Engineering a nanobody against a DUF1874 domain-containing protein

The target is a DUF1874 domain-containing protein: MSTLYLLNSPVLSDYGQWRFEGPLSTEQARELASQGFVSAIGHDAAAAFMSELLDQAVPVNRTRIQMQAGDSALVLRLNARLPEGRVLDASEMREFPFELGLLTRTA

The starting binder is a nanobody (VHH): EVQLVESGGGLVQTGDSLRLSCAASGSDLKDYSAAWFRQAPGKQRELVARVWPLGLTVYADFAKVRFTISRDTAKQTVYLQMSSLRPEDTAVYYCAVFKGQEDYWGQGTQVTVSS

Predicted complex (target, then binder):
């Protein structure tokens, strides 16, 4: 089984061999996500941000994951802290500094 | 159901090239990602390379320069071109395809690289 996870940080779930590549375009991320995913994004604001980026619902799921060889994760990298108690509007989201990365466990 | 049959393995010498093929039947591969894994004796299985439908690829470090994954959806075939083979590439190589929760695996093909 090869699973795609959604993460809001590049967390390595175990020792192993990993590749972390990017930045991905939004089109590449949407293509990856169209095959299905398991959300492991634990914050409402990050999940909402990712939902807009991927143009599909991304639920909050506060869970610990264990990636196996062949699993990948689409990682939202926010280059600044999302404000607490404040919801970004669409124009603020477009200007918010972020990147999308692909984390793969190879072994 | 997808059935996968690998071919092209064998005994080769250090520095040789080898092209593995994986023929698929049962379903159209265009919507699947495809991957090659390998497993050497006494080691855990590891990803060699993966390609997604629109062409995004990932390679393990050992494969990034020397191996190329590709696919020909018209022929329903996935390929692994291996160059500059080394004894440490000796393994059983497995083809796999993935779509959502579906995964299908071939039986594997042996590659043996002598010094």
């Amino acid at each position: 089984m090869s699973t795609l996870y959604l993460l809001n940080s590049p967390v390595l779930s175990d020792y192993g061999q990993w590749r972390f590549e990017g930045p991905l375009s939004t089109e590449q991320a949407r293509e990856l996500a169209s095959q299905g995913f398991v959300s492991a994004i634990g914050h409402d604001a990050a999940a909402a941000f990712m939902s807009e980026l991927l143009d599909q619902a991304v639920p909050v799921n506060r869970t610990r994951i264990q990636m196996q060889a062949g699993d990948s994760a689409l990682v939202l990298r926010l280059n600044a802290r999302l404000p607490e108690g404040r919801v970004l509007d669409a124009s603020e989201m477009r200007e918010f500094p972020f990147e999308l990365g692909l984390l793969t466990r190879t072994a | 159901e997808v059935q996968l049959v690998e071919s092209g393995g064998g005994l080769v010498q250090t520095g040789d090239s080898l092209r593995l093929s994986c023929a698929a039947s049962g379903s159209d591969l265009k919507d699947y990602s495809a991957a090659w894994f390998r497993q050497a004796p006494g080691k855990q299985r590891e990803l060699v390379a993966r390609v997604w439908p629109l062409g995004l690829t990932v390679y393990a470090d050992f494969a990034k320069v020397r191996f190329t994954i590709s696919r020909d959806t018209a022929k329903q075939t996935v390929y692994l071109q291996m160059s500059s083979l080394r004894p440490e590439d000796t393994a059983v190589y497995y083809c796999a395809v993935f779509k959502g929760q579906e995964d299908y695996w071939g039986q594997g093909t042996q590659v043996t690289v002598s010094s």

Residues are numbered sequentially along each chain, not by an antibody scheme, and belong to the binder unless marked as the target's. All structures and binding effects here come from computation, not measurement.

The site spans helix, strands and loops. In CDR2, W52 rests against target L32 and L102, L56 against target L24 and L32, and V58 against target T104. The framework also takes part: L47 forms a backbone hydrogen bond with target T106, and D61 a salt bridge with target R19. R50 and D103 hydrogen-bond to the target's N-terminal residues, while the backbone of D31 bonds to target Q35. Each trial makes one or more swaps in the best design so far, called the incumbent.

Trial 1. D31L, S33N and D103E together score above the starting design. Where serine had no stable contact, the longer amide of N33 hydrogen-bonds to target Q35. Position 31 keeps its backbone bond to that residue, and L47 gains contact with target G70, although position 103 loses its bond to target M1. The new amide bond may explain the gain, but no swap is tested alone. All three carry forward.

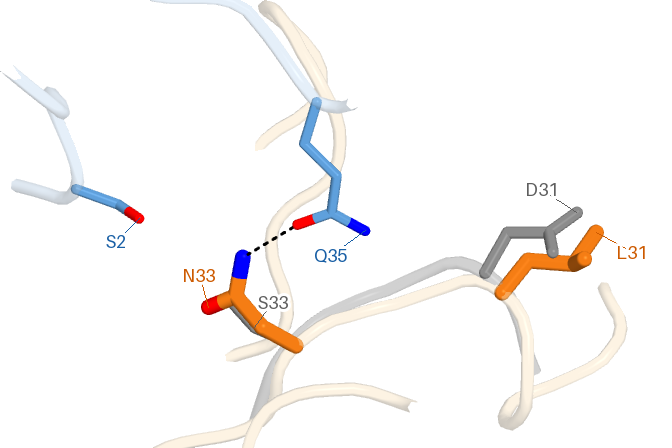
D31L and S33N beside target S2 and Q35, with old side chains in gray, new ones in orange and target residues in blue. These views use one predicted model apiece and draw its polar contacts as dashes; only those that persist from model to model count as bonds in the text.

Trial 2. The predicted effect of L56I is strongly negative. Isoleucine still meets target L32 but trades target L24 for Q28, and the backbone of L54 loses its bond to target E31. Since leucine and isoleucine are equal in size, shape probably matters here: branching nearer the backbone seems to fit this hydrophobic patch poorly.

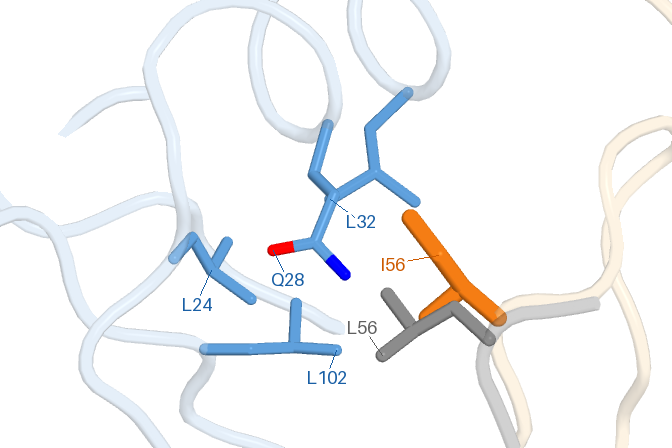
L56I among target L24, Q28, L32 and L102.

Trial 3. With N33V and P53T, the design scores far below the incumbent. Previously N33 bonded to target Q35 and P53 lay against target E31; the variant cannot be placed reliably on the target. Valine has no side-chain hydrogen-bonding group, and losing proline may loosen CDR2, so either swap could be responsible.

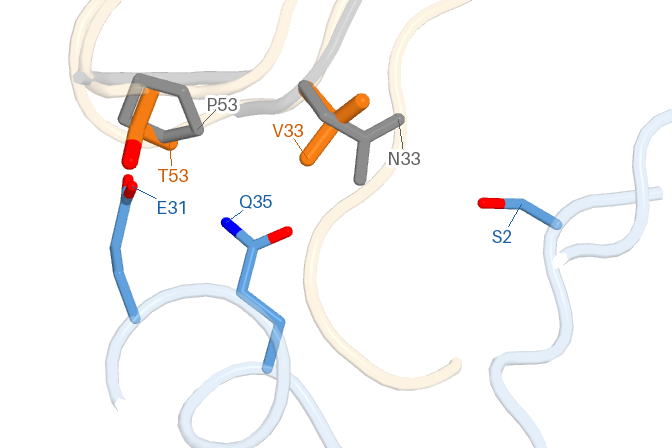
P53T and N33V overlaid on the earlier design's pose, near target S2, E31 and Q35.

Trial 4. P53L, L54A and E103D have a negative predicted effect. Position 53 shifts its contact from target E31 to Q35, and A54 touches target E31 without the former backbone bond. W52 moves from target L102 to S72. D103 regains its bond to target M1, but the rearranged CDR2 packing may outweigh that.

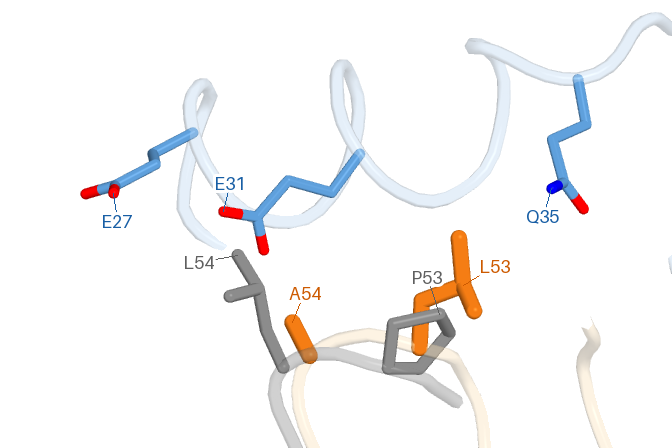
P53L and L54A beside target E27, E31 and Q35.

Trial 5. The pair F98N and Q101R scores above the incumbent. The phenyl ring lay against target S2, whereas both new side chains only graze the target. The gains appear elsewhere: E103 now rests on target M1 and bonds to its backbone, and N33 adds a backbone bond to target Q35, though L54 loses its bond to target E31. A smaller residue at 98 may let its neighbors settle closer. Both swaps are kept.

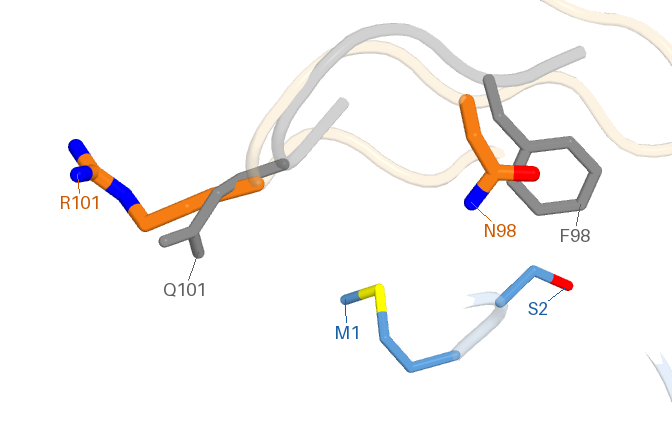
F98N and Q101R near target M1 and S2.

Trial 6. For Y32H with R50Q, the predicted effect is strongly negative. No dependable binding pose emerges. Y32 only brushed target Q35, but R50 hydrogen-bonded to both target S2 and the backbone of target G70. The shorter, neutral glutamine is therefore the likelier cause, although the pairing leaves this unproven.

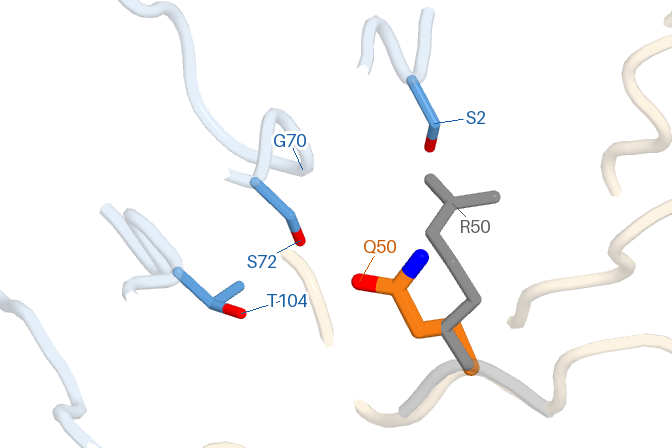
R50Q with target S2, G70, S72 and T104.

Trial 7. Combining R50L and L54Y gives a design that scores far below the incumbent. Leucine can make neither of the arginine's hydrogen bonds, while Y54 keeps the contact with target E31. W52 also leaves target L102, L56 leaves target L24, and N33 loses its backbone bond. Together with the previous trial, this suggests that R50 helps seat CDR2.

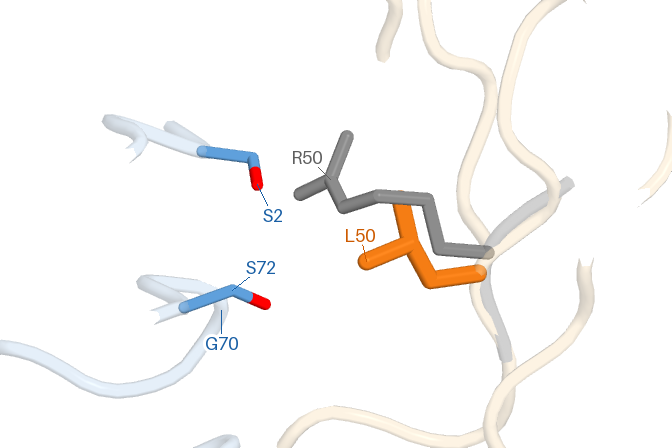
R50L with target S2, G70 and S72.

Trial 8. L56W, V58M and E103K have a large negative predicted effect. The old residues contacted target L24 and L32, target T104 and the target's N-terminus, respectively; the new ones have no trustworthy placement. Tryptophan may crowd its patch, and lysine reverses the charge beside the N-terminus, but the three effects cannot be separated.

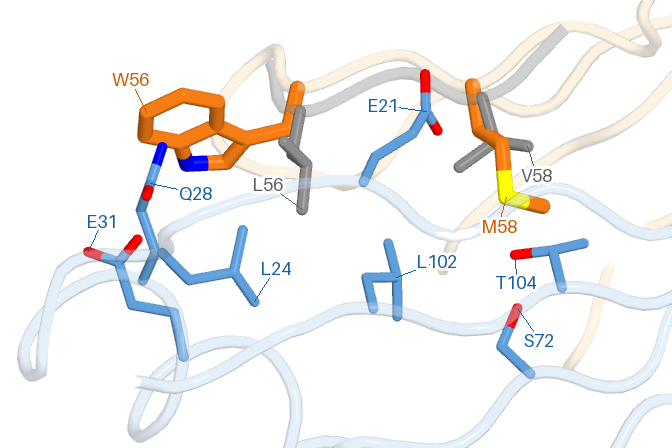
L56W and V58M overlaid on the earlier design's pose, with target residues including L24, Q28, L102 and T104.

Trial 9. On its own, L56F scores far below the incumbent. Leucine's fit against target L24 and L32 gives way to an uncertain pose. Phenylalanine is also hydrophobic, so, as with isoleucine, the patch appears to need a particular shape as well as a nonpolar surface.

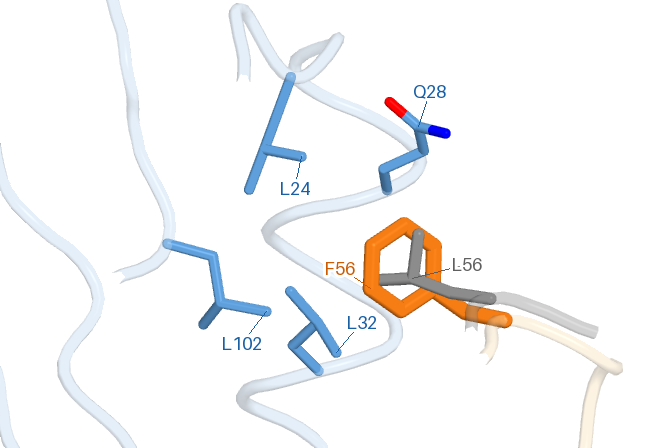
L56F among target L24, Q28, L32 and L102.

Trial 10. The predicted effect of N98F is strongly negative. The ring lies against target M1 and S2, which asparagine hardly touched. However, E103 loses its packing on target M1 and its bond to the backbone of target S2, and N33 loses its backbone bond to target Q35. A new salt bridge from K64 to target E21 does not compensate. This reversal isolates the value of N98, and suggests that the ring displaces more useful contacts.

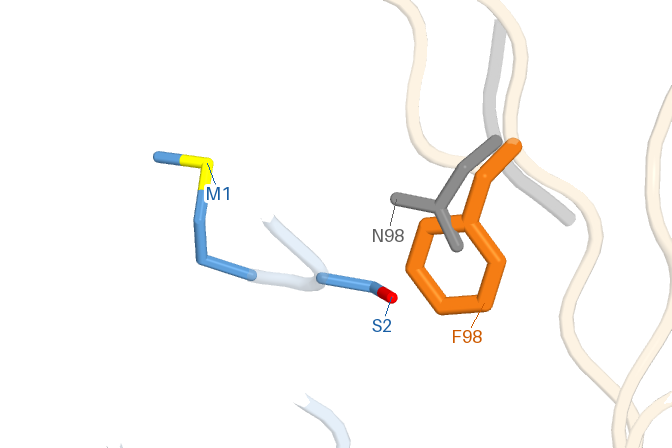
N98F beside target M1 and S2.

Trial 11. Y32E scores about level with the incumbent. Both side chains merely skim target Q35. L31 and N33 lose their hydrogen bonds to that residue, while E103 gains a bond and packing with target S2. These changes may offset each other, so the CDR1 bonds do not appear indispensable. The incumbent retains Y32.

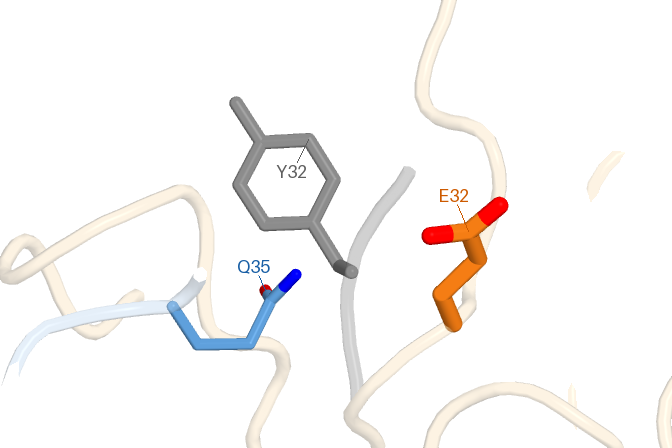
Y32E near target Q35, with the old binder overlaid on the new pose.

Trial 12. A design carrying L31N, G100R and E103T scores far below the incumbent. Positions 31 and 100 lose their backbone bonds to target Q35, and N33 loses its bonds there too. The shorter T103 still bonds to the backbone of target S2 but releases target M1. Weakening both regions at once may explain the size of the drop.

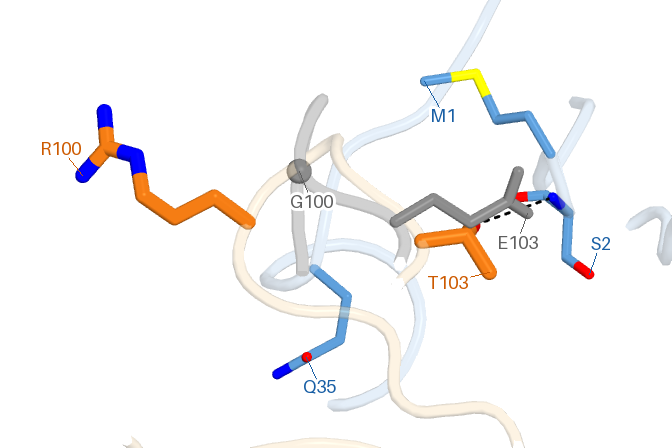
E103T and G100R with target M1, S2 and Q35.

Trial 13. Y32L, L56R and K99R produce a strongly negative predicted effect. The variant has no well-defined pose. Y32 and K99 made only glancing contact with target Q35, so suspicion falls mainly on L56R, which replaces a residue packed against two target leucines with a long, charged one.

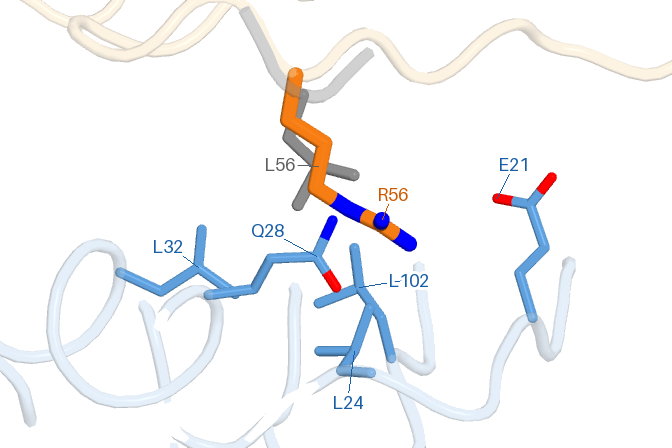
L56R overlaid on the earlier design's pose, near target E21, L24, Q28, L32 and L102.

Trial 14. Together, L31I, N33R and V58T score far below the incumbent. Positions 31 and 33 had bonded to target Q35, and V58 had rested on target T104; the new pose is too uncertain to interpret. Arginine may be too long to take the asparagine's place, though the other swaps could contribute.

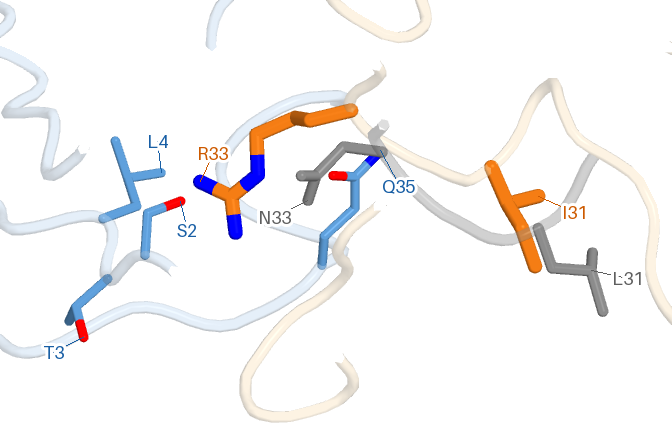
N33R and L31I with target S2, T3, L4 and Q35.

Trial 15. For G100N, the predicted effect is positive. Like glycine, asparagine makes a backbone-to-backbone hydrogen bond with target Q35, so its own contacts do not explain the gain. Elsewhere, R101 now lies against target V38, E103 adds a bond to target S2, and K64 forms a salt bridge with target E21. Replacing flexible glycine may steady CDR3 in a useful conformation. The swap joins the incumbent.

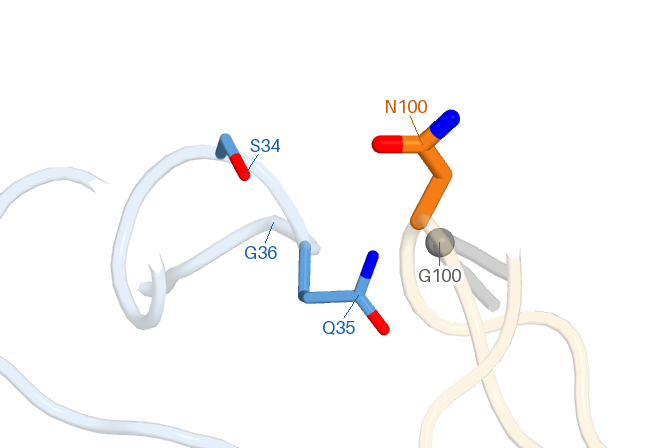
G100N beside target S34, Q35 and G36.

Trial 16. With L31I, N33L and L54F, the predicted effect is strongly negative. The old residues engaged target Q35 and E31, and no reliable pose shows what replaces those contacts. Leucine is close to asparagine in size but lacks its amide, which is one plausible cause among the three swaps.

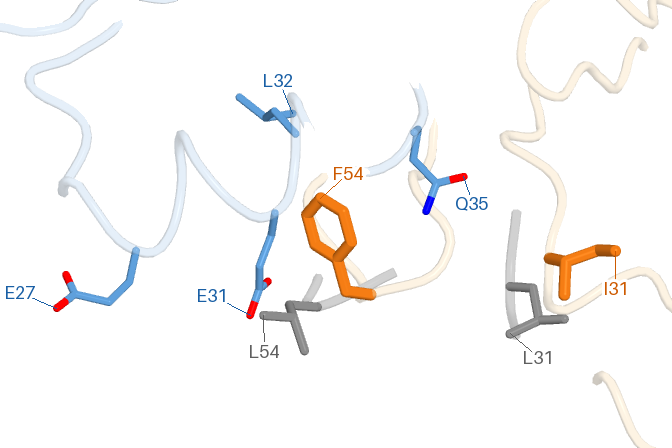
L54F and L31I with target E27, E31, L32 and Q35.

The best design is that of trial 15, which scores far above the start and has a confidently predicted interface. It carries D31L, S33N, F98N, G100N, Q101R and D103E: EVQLVESGGGLVQTGDSLRLSCAASGSDLKLYNAAWFRQAPGKQRELVARVWPLGLTVYADFAKVRFTISRDTAKQTVYLQMSSLRPEDTAVYYCAVNKNREEYWGQGTQVTVSS

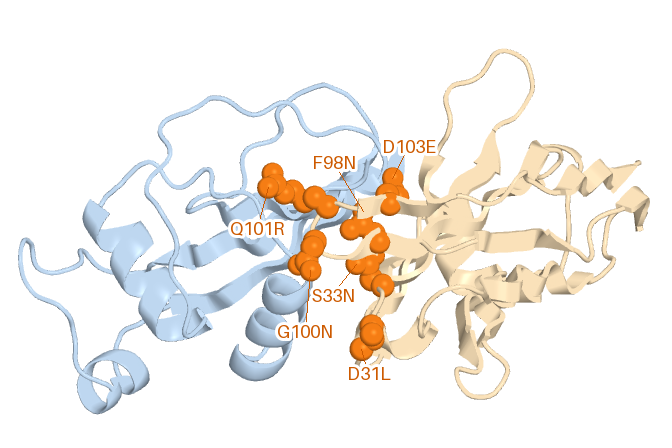
The final complex, with the target in pale blue, the binder in pale orange and side chains that differ from the start as orange spheres.

Against this target, the predictions favor a closely fitted hydrophobic CDR2 surrounded by polar contacts. W52 and L56 cover target L24, L32 and L102, with V58 on target T104. Leucine is preferred at 56, where isoleucine and phenylalanine each cost a great deal on their own. Arginine at 50 bridges target S2 and G70 and appears worth keeping, although it was only replaced alongside other swaps. The framework contacts, including L47 with target T106 and D61 with target R19, are present in both the starting and final designs but were never varied.

Around target Q35 and the N-terminus, the predictions favor compact amides and well-placed backbone groups. Single swaps support asparagine at 98, which ends up bonded to the backbone of target S2, and at 100. N33 bonds to target Q35, R101 rests on target V38 and E103 engages target M1 and S2, though the evidence for these comes from combined swaps. The predictions argue against an aromatic ring at 56 or 98, against replacing R50 or N33, and against loosening the hold on target Q35 and the N-terminus at the same time.